The target is the transcriptional repressor NrdR from Bacilli.

Target sequence: MEQTPLLVIKKNGTREEFNREKILKGVIRAAEKRPVTMEQMTGLVDDVERQLRQTGDNEVSSKDIGEAVMTRLSGIDDVAYIRFASVYRQFKDMNVFMKELQEMMARGNHHPDGPAPAPKQEKGKKK

Starting minibinder: SELEELFRDLRRIFERYQETMNVKEKIRLLKELIKKTERYIKKAKGEERRKMEKLRDILEFMREQAKEIEERLREAGVKDTPQSLLKFINDME

Modelled complex:
Amino acid sequence: MEQTPLLVIKKNGTREEFNREKILKGVIRAAEKRPVTMEQMTGLVDDVERQLRQTGDNEVSSKDIGEAVMTRLSGIDDVAYIRFASVYRQFKDMNVFMKELQEMMARGNHHPDGPAPAPKQEKGKKK
Amino acid sequence: SELEELFRDLRRIFERYQETMNVKEKIRLLKELIKKTERYIKKAKGEERRKMEKLRDILEFMREQAKEIEERLREAGVKDTPQSLLKFINDME
């Protein structure tokens, strides 16, 4: 079975060949100084490429790539995820970004059944 | 909590950040966000301090990205206008 080039449809309508090195560089930058191994990052990019090629289409949107990366990165490191999302989602909807940021801060120690954040309210400080 | 108070203090600055389409202004606002966050870090302890440090790290990452955009705009001779910034950002992906 021959491997055809996978084309990325950018928002401006132009097409470029899927470039895993470009994606990997973005992931590495987002994970800088985070406890994320090169094996995790290369494996993530391999999984994204495999997912995109399995659809049978030879064209994908840059949106599909960004979402696939963010989905997997959210399961690896919360700061790297938000850093990547800040680049991908910037200028689109700051309310969504702010919500995701606040949710990350509320989790802190990752506790799926944990209580609401900040059970201790500051008394008399500010409204 | 102190973290909730920090987010309240940052809200107006984030709103201005979203509204501006000038990369120099975005960098200035990110510096302001970082400075306020650092003031809260100095007073915070334990887990709240760690969360605030995560926020600062994210904001510094965002500022570094904006500075790279600014440098690439300058090297390319592209003016810092809303249309140029949107096009450049869309091309980076």

Every structure and binding outcome here comes from computation, not from measurement.

## K26L+F61R

The K26L+F61R mutant is predicted to associate with the target far less readily than the starting design. The binder's Lys26, in helix 2, lay against target Phe91, and its Phe61, in helix 3, against target Arg29, Ala30, Arg83 and Val87. No reliable pose remains. An arginine among arginines plausibly adds repulsion, though the two replacements cannot be separated.

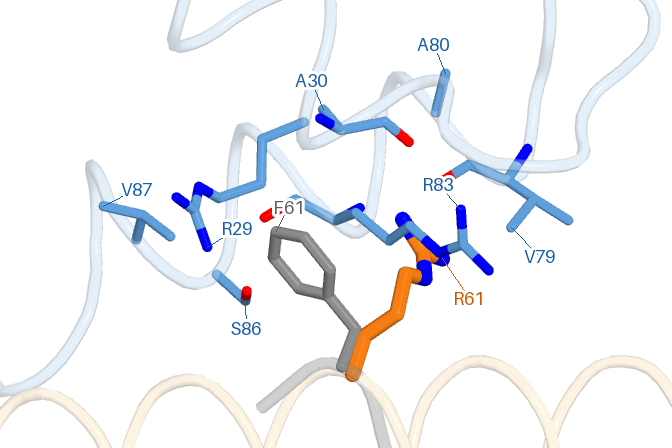
F61R (old side chain gray, new orange) is overlaid on the earlier pose near target Arg29, Ala30, Arg83 and Val87 (blue). Dashes in these pictures mark polar contacts in a single prediction; the text follows the consensus of the predictions, so the two can differ.

## E5Y+F61G

With E5Y+F61G, the modelled interaction is weaker than in the starting design. Binder position 5 has no steady contact either way, whereas Gly61 gives up all of the ring's packing, and the pose changes. Losing the ring is the likelier cause.

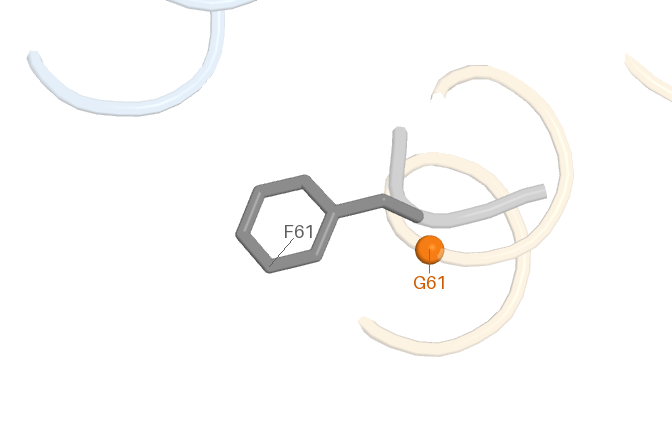
F61G is shown in the new pose, with no target residue near enough to draw.

## S1Y+Q18R+L55H

S1Y+Q18R+L55H comes out as strongly affinity-reducing in the prediction, with no dependable pose. The binder's Ser1 had no steady contact, but its Gln18 rested on target Met94 and its Leu55 on target Leu101. A charge or polar ring may suit these greasy partners poorly.

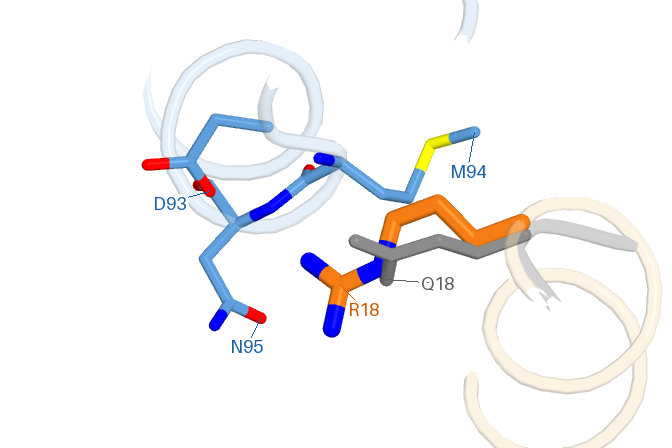
Q18R is overlaid on the earlier pose beside target Asp93, Met94 and Asn95.

## F61Q+L85F+D91E

The F61Q+L85F+D91E mutant should, by prediction, bind less readily than the starting design, and its placement is uncertain. The binder loses its Phe61 ring and lengthens Asp91, which hydrogen-bonded to target Asn12 and, through backbone, to target Lys10. Binder Leu85 had no steady contact. Any of the three could contribute.

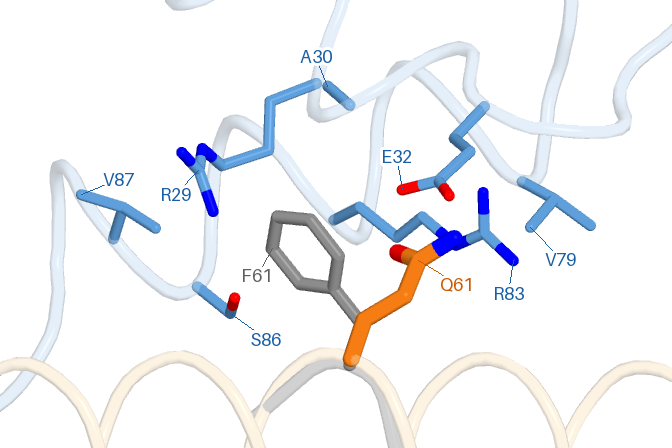
F61Q is overlaid on the earlier pose near target Arg29, Ala30, Arg83 and Val87.

## F7M

With F7M, the predicted interaction is stronger, and this becomes the best design so far. In binder helix 1, Met7 keeps the phenylalanine's contacts with target Leu101, Gln102 and Met105 but releases Met98, while binder Arg11 gains a hydrogen bond to target Gln102. A flexible hydrophobic chain may settle more easily against this target helix.

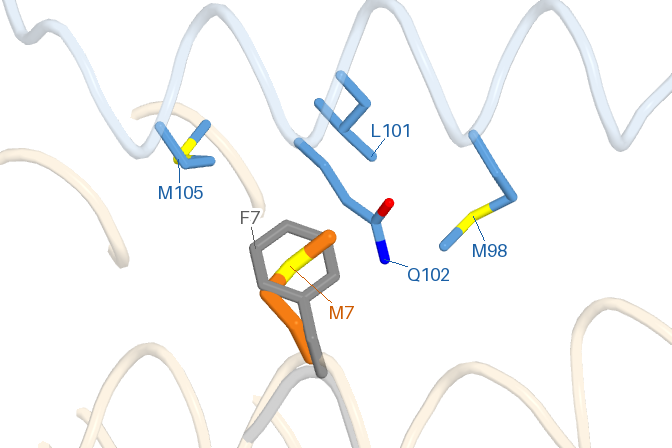
F7M is shown in the new pose against target Met98, Leu101, Gln102 and Met105.

## M21K+K54H

M21K+K54H is computed to reduce affinity sharply, leaving no trustworthy pose. Binder Met21 only grazed target Phe91. Binder Lys54, although near the like charge of target Arg34, packed on target Val79 and formed a salt bridge with Asp78. Histidine, shorter and mostly neutral, would probably lose that bridge.

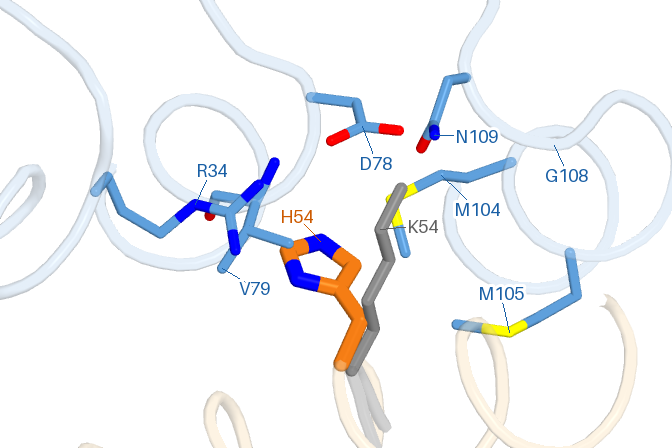
K54H is overlaid on the earlier pose near target Arg34, Asp78 and Val79.

## L86E+E93Q

The L86E+E93Q mutant is predicted to associate more readily than the best design so far, and both replacements are kept. Binder position 86 has no steady contact either way, and terminal residue 93 goes from brushing several target residues to brushing only Lys10. Elsewhere, binder Leu10 and Arg11 gain target Met98, while binder Leu55 loses target Leu101 and Ile58 loses Met104. These shifts do not clearly explain the gain.

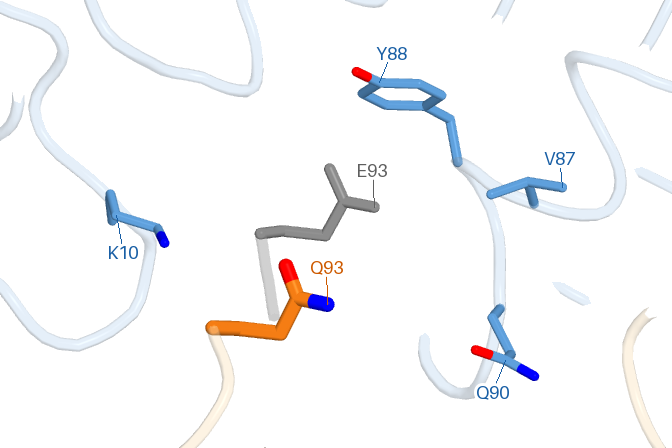
E93Q is shown with target Lys10, Val87, Tyr88 and Gln90.

## M92N

With M92N, the modelled interaction is weaker than in the best design so far. In binder helix 4, Met92 skimmed target Lys10, and Asn92 skims Lys10 and Lys22. Binder helix 3 gains packing, but helix 1 loses contacts with target Met98, Gln102 and Met105, suggesting an indirect effect on how the binder sits.

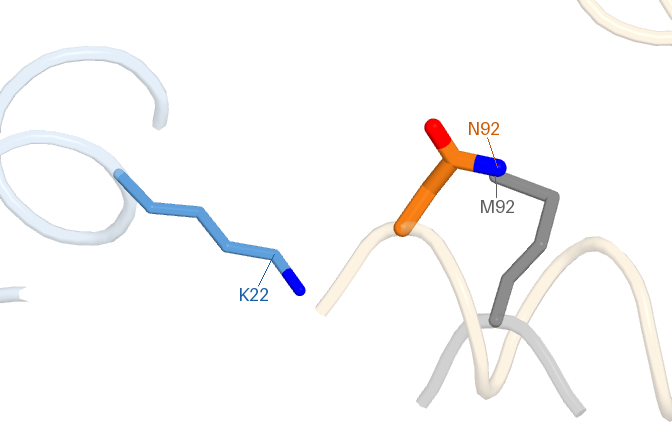
M92N is shown in the new pose beside target Lys22.

## Y17F

Y17F is predicted to be strongly affinity-reducing, and no convincing pose emerges. Tyr17, in binder helix 1, lay against target Phe91. Phenylalanine keeps the ring and drops only the hydroxyl, so that contact does not account for the loss.

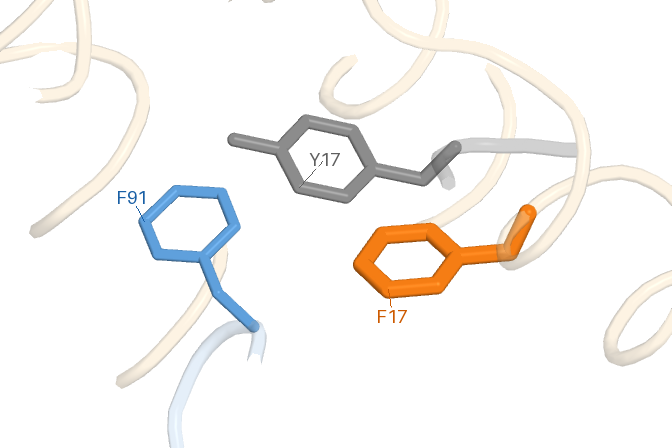
Y17F is overlaid on the earlier pose beside target Phe91.

## M7F+Y17I+Q93E

The M7F+Y17I+Q93E mutant is expected to bind far less readily than the best design so far. Binder Phe7 regains target Met98, Glu93 touches the target only lightly, and Ile17 trades packing on target Phe91 for a glancing contact with Met94. Two retained replacements are reversed as an aromatic ring goes, so no single cause stands out.

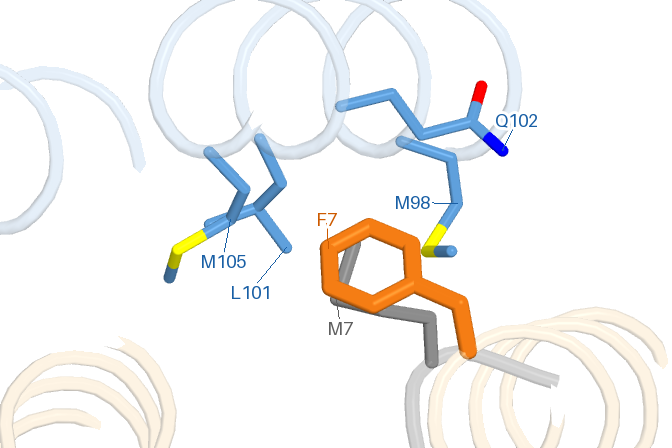
M7F is shown against target Met98, Leu101, Gln102 and Met105.

## K26F

With K26F, the computed interaction is much weaker. Binder Lys26 only brushed target Gln90, and Phe26 finds no steady partner, although binder Ile69 picks up target Phe91. The contacts leave so large a drop unexplained.

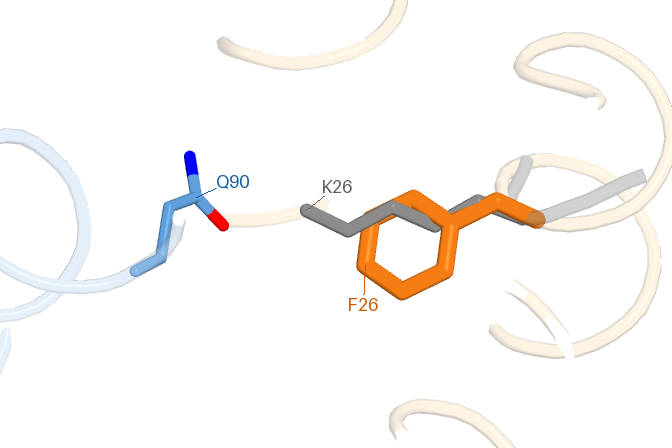
K26F is shown near target Gln90.

## R39E

R39E is modelled as heavily affinity-reducing, with no reliable pose. Arg39, in binder helix 2, had no steady target contact. The charge reversal might disturb the binder's own electrostatics, but the interface offers no explanation.

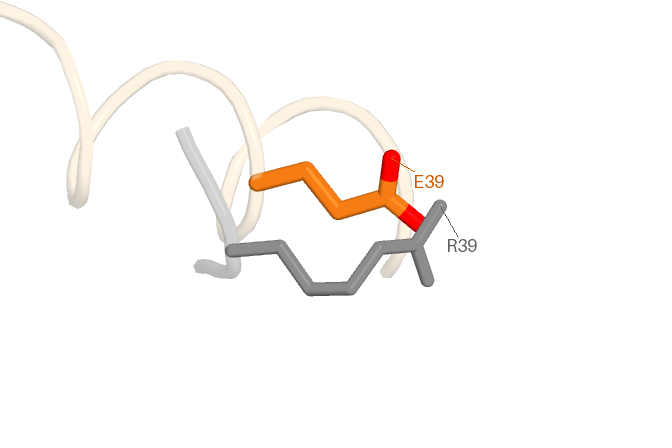
R39E is overlaid on the earlier pose, with no target residue near enough to draw.

## M52L+L55I+Q65D

The M52L+L55I+Q65D mutant is predicted to associate more readily than the best design so far, and takes its place. All three replacements lie in binder helix 3. Position 52 still has no steady contact, and Ile55 keeps the leucine's packing on target Met105. Gln65 rested on target Val87, whereas Asp65 forms a salt bridge with target Arg29. Binder Ile58 also gains target Phe97 and Met104, and binder Ile89 gains target Gln90. The charge pairing is an attractive explanation, but it is not tested alone.

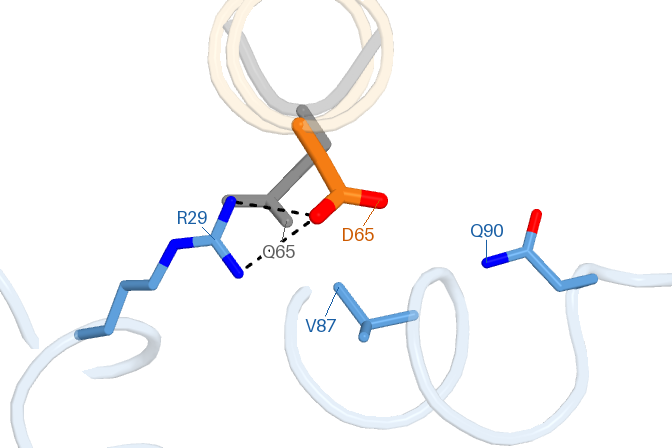
Q65D is shown with target Arg29, Val87 and Gln90.

## I69A

With I69A, the predicted interaction is far weaker than in the best design so far. Neither side chain at this helix 3 position steadily touches the target. Binder Tyr17 and Met62 gain target Phe91, while binder Gln93 loses its backbone hydrogen bond to target Ser62. Isoleucine's bulk may support the binder's own shape.

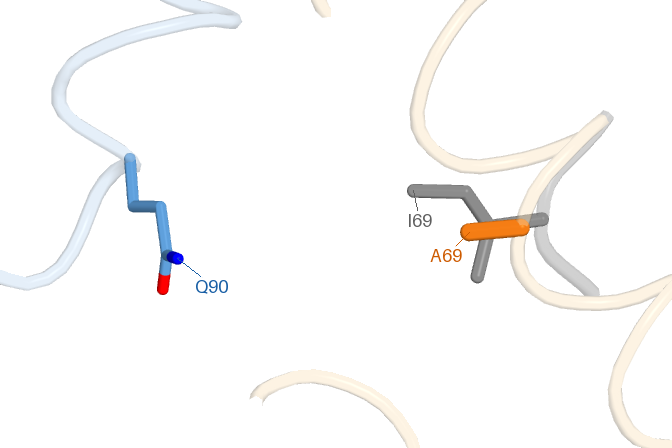
I69A is shown near target Gln90.

## K26F on the updated design

K26F is again computed to be affinity-reducing. Neither residue steadily contacts the target. Binder Tyr17 and Ile89 gain target Phe91, but binder Ile58 loses target Phe97 and Met104, so the cost may be indirect.

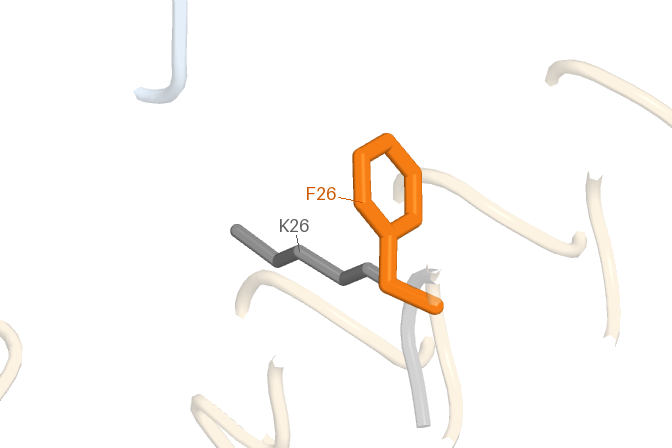
K26F is shown with no target residue near enough to draw.

## Y17F+I69A

The Y17F+I69A mutant is expected to bind less readily than the best design so far. Binder residue 17 loses its faint touch on target Met94, and residue 69 still has no steady partner. I69A already hurts on its own, making it the likelier cause.

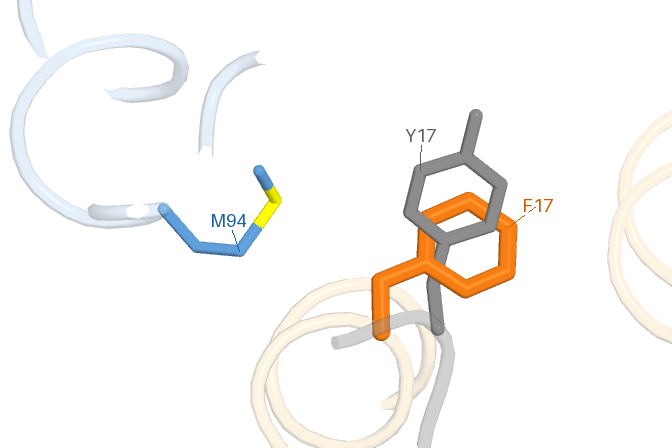
Y17F is shown near target Met94.

## F61V+E86F

With F61V+E86F, the modelled interaction is far weaker, and the pose changes. Binder Val61 keeps none of the ring's contacts. Binder residue 86, which grazed target Lys92, now packs on target Val87 and Phe91. That new packing apparently cannot make up for the ring.

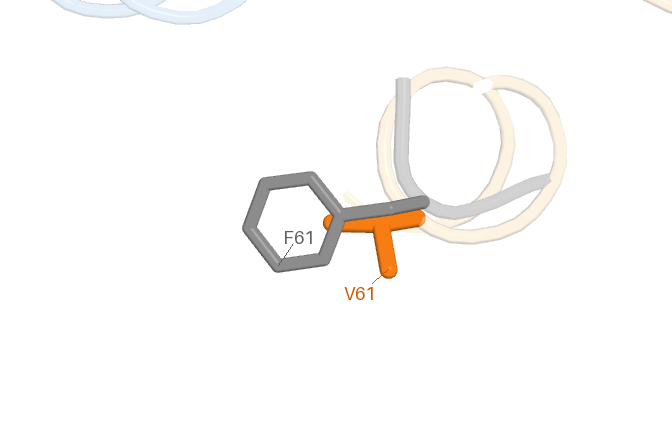
F61V is shown in the new pose, with no target residue near enough to draw.

## Y17F on the updated design

Y17F is predicted to be roughly affinity-neutral here, and is not kept. The binder residue's light touch moves from target Met94 to Phe91. Given the earlier result, this position's importance seems to depend on the surrounding design.

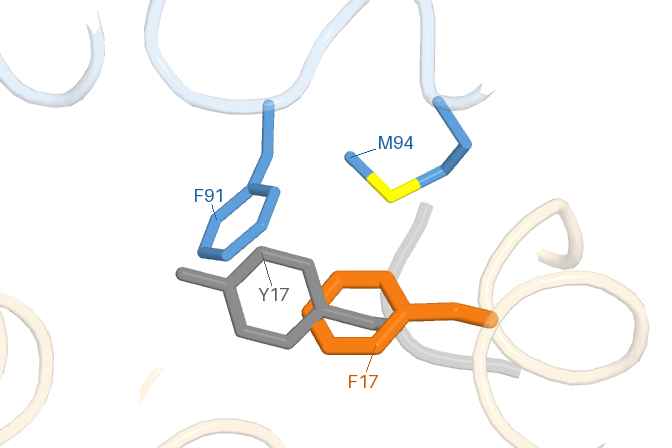
Y17F is shown with target Phe91 and Met94.

## What the target wants

The overall best carries F7M+M52L+L55I+Q65D+L86E+E93Q. It is predicted to bind far better than the starting design, with a confidently modelled interface.

Final sequence: SELEELMRDLRRIFERYQETMNVKEKIRLLKELIKKTERYIKKAKGEERRKLEKIRDILEFMREDAKEIEERLREAGVKDTPQSLEKFINDMQ

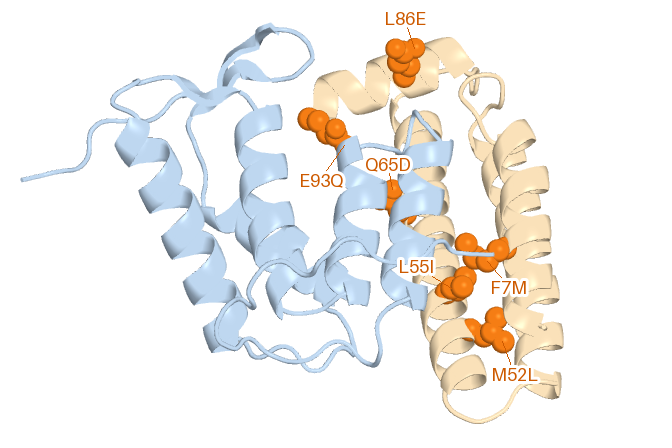
The final complex has the target in pale blue, the binder in pale orange and the changed side chains as orange spheres.

The predictions favor hydrophobic binder side chains at 3, 7, 10, 14, 55, 58 and 62, covering target Ile82, Met94, Phe97, Met98, Met104 and Met105, with methionine preferred to phenylalanine at 7. They favor keeping binder Phe61 against target Arg29, Ala30, Arg83 and Val87: every mutant lacking it fares worse, though each carries other replacements too.

Around this core, the models favor complementary charges, with binder Asp65 and Glu68 meeting target Arg29, and binder Lys54 meeting target Asp78. Binder Lys51 hydrogen-bonds to the backbone of target Met105, while the binder's polar Asp91 and Gln93 engage target Lys10, Lys11 and Asn12.

The predictions argue against phenylalanine at binder position 26, glutamate at 39, alanine at 69 and asparagine at 92, even though these positions make little or no direct contact with the target.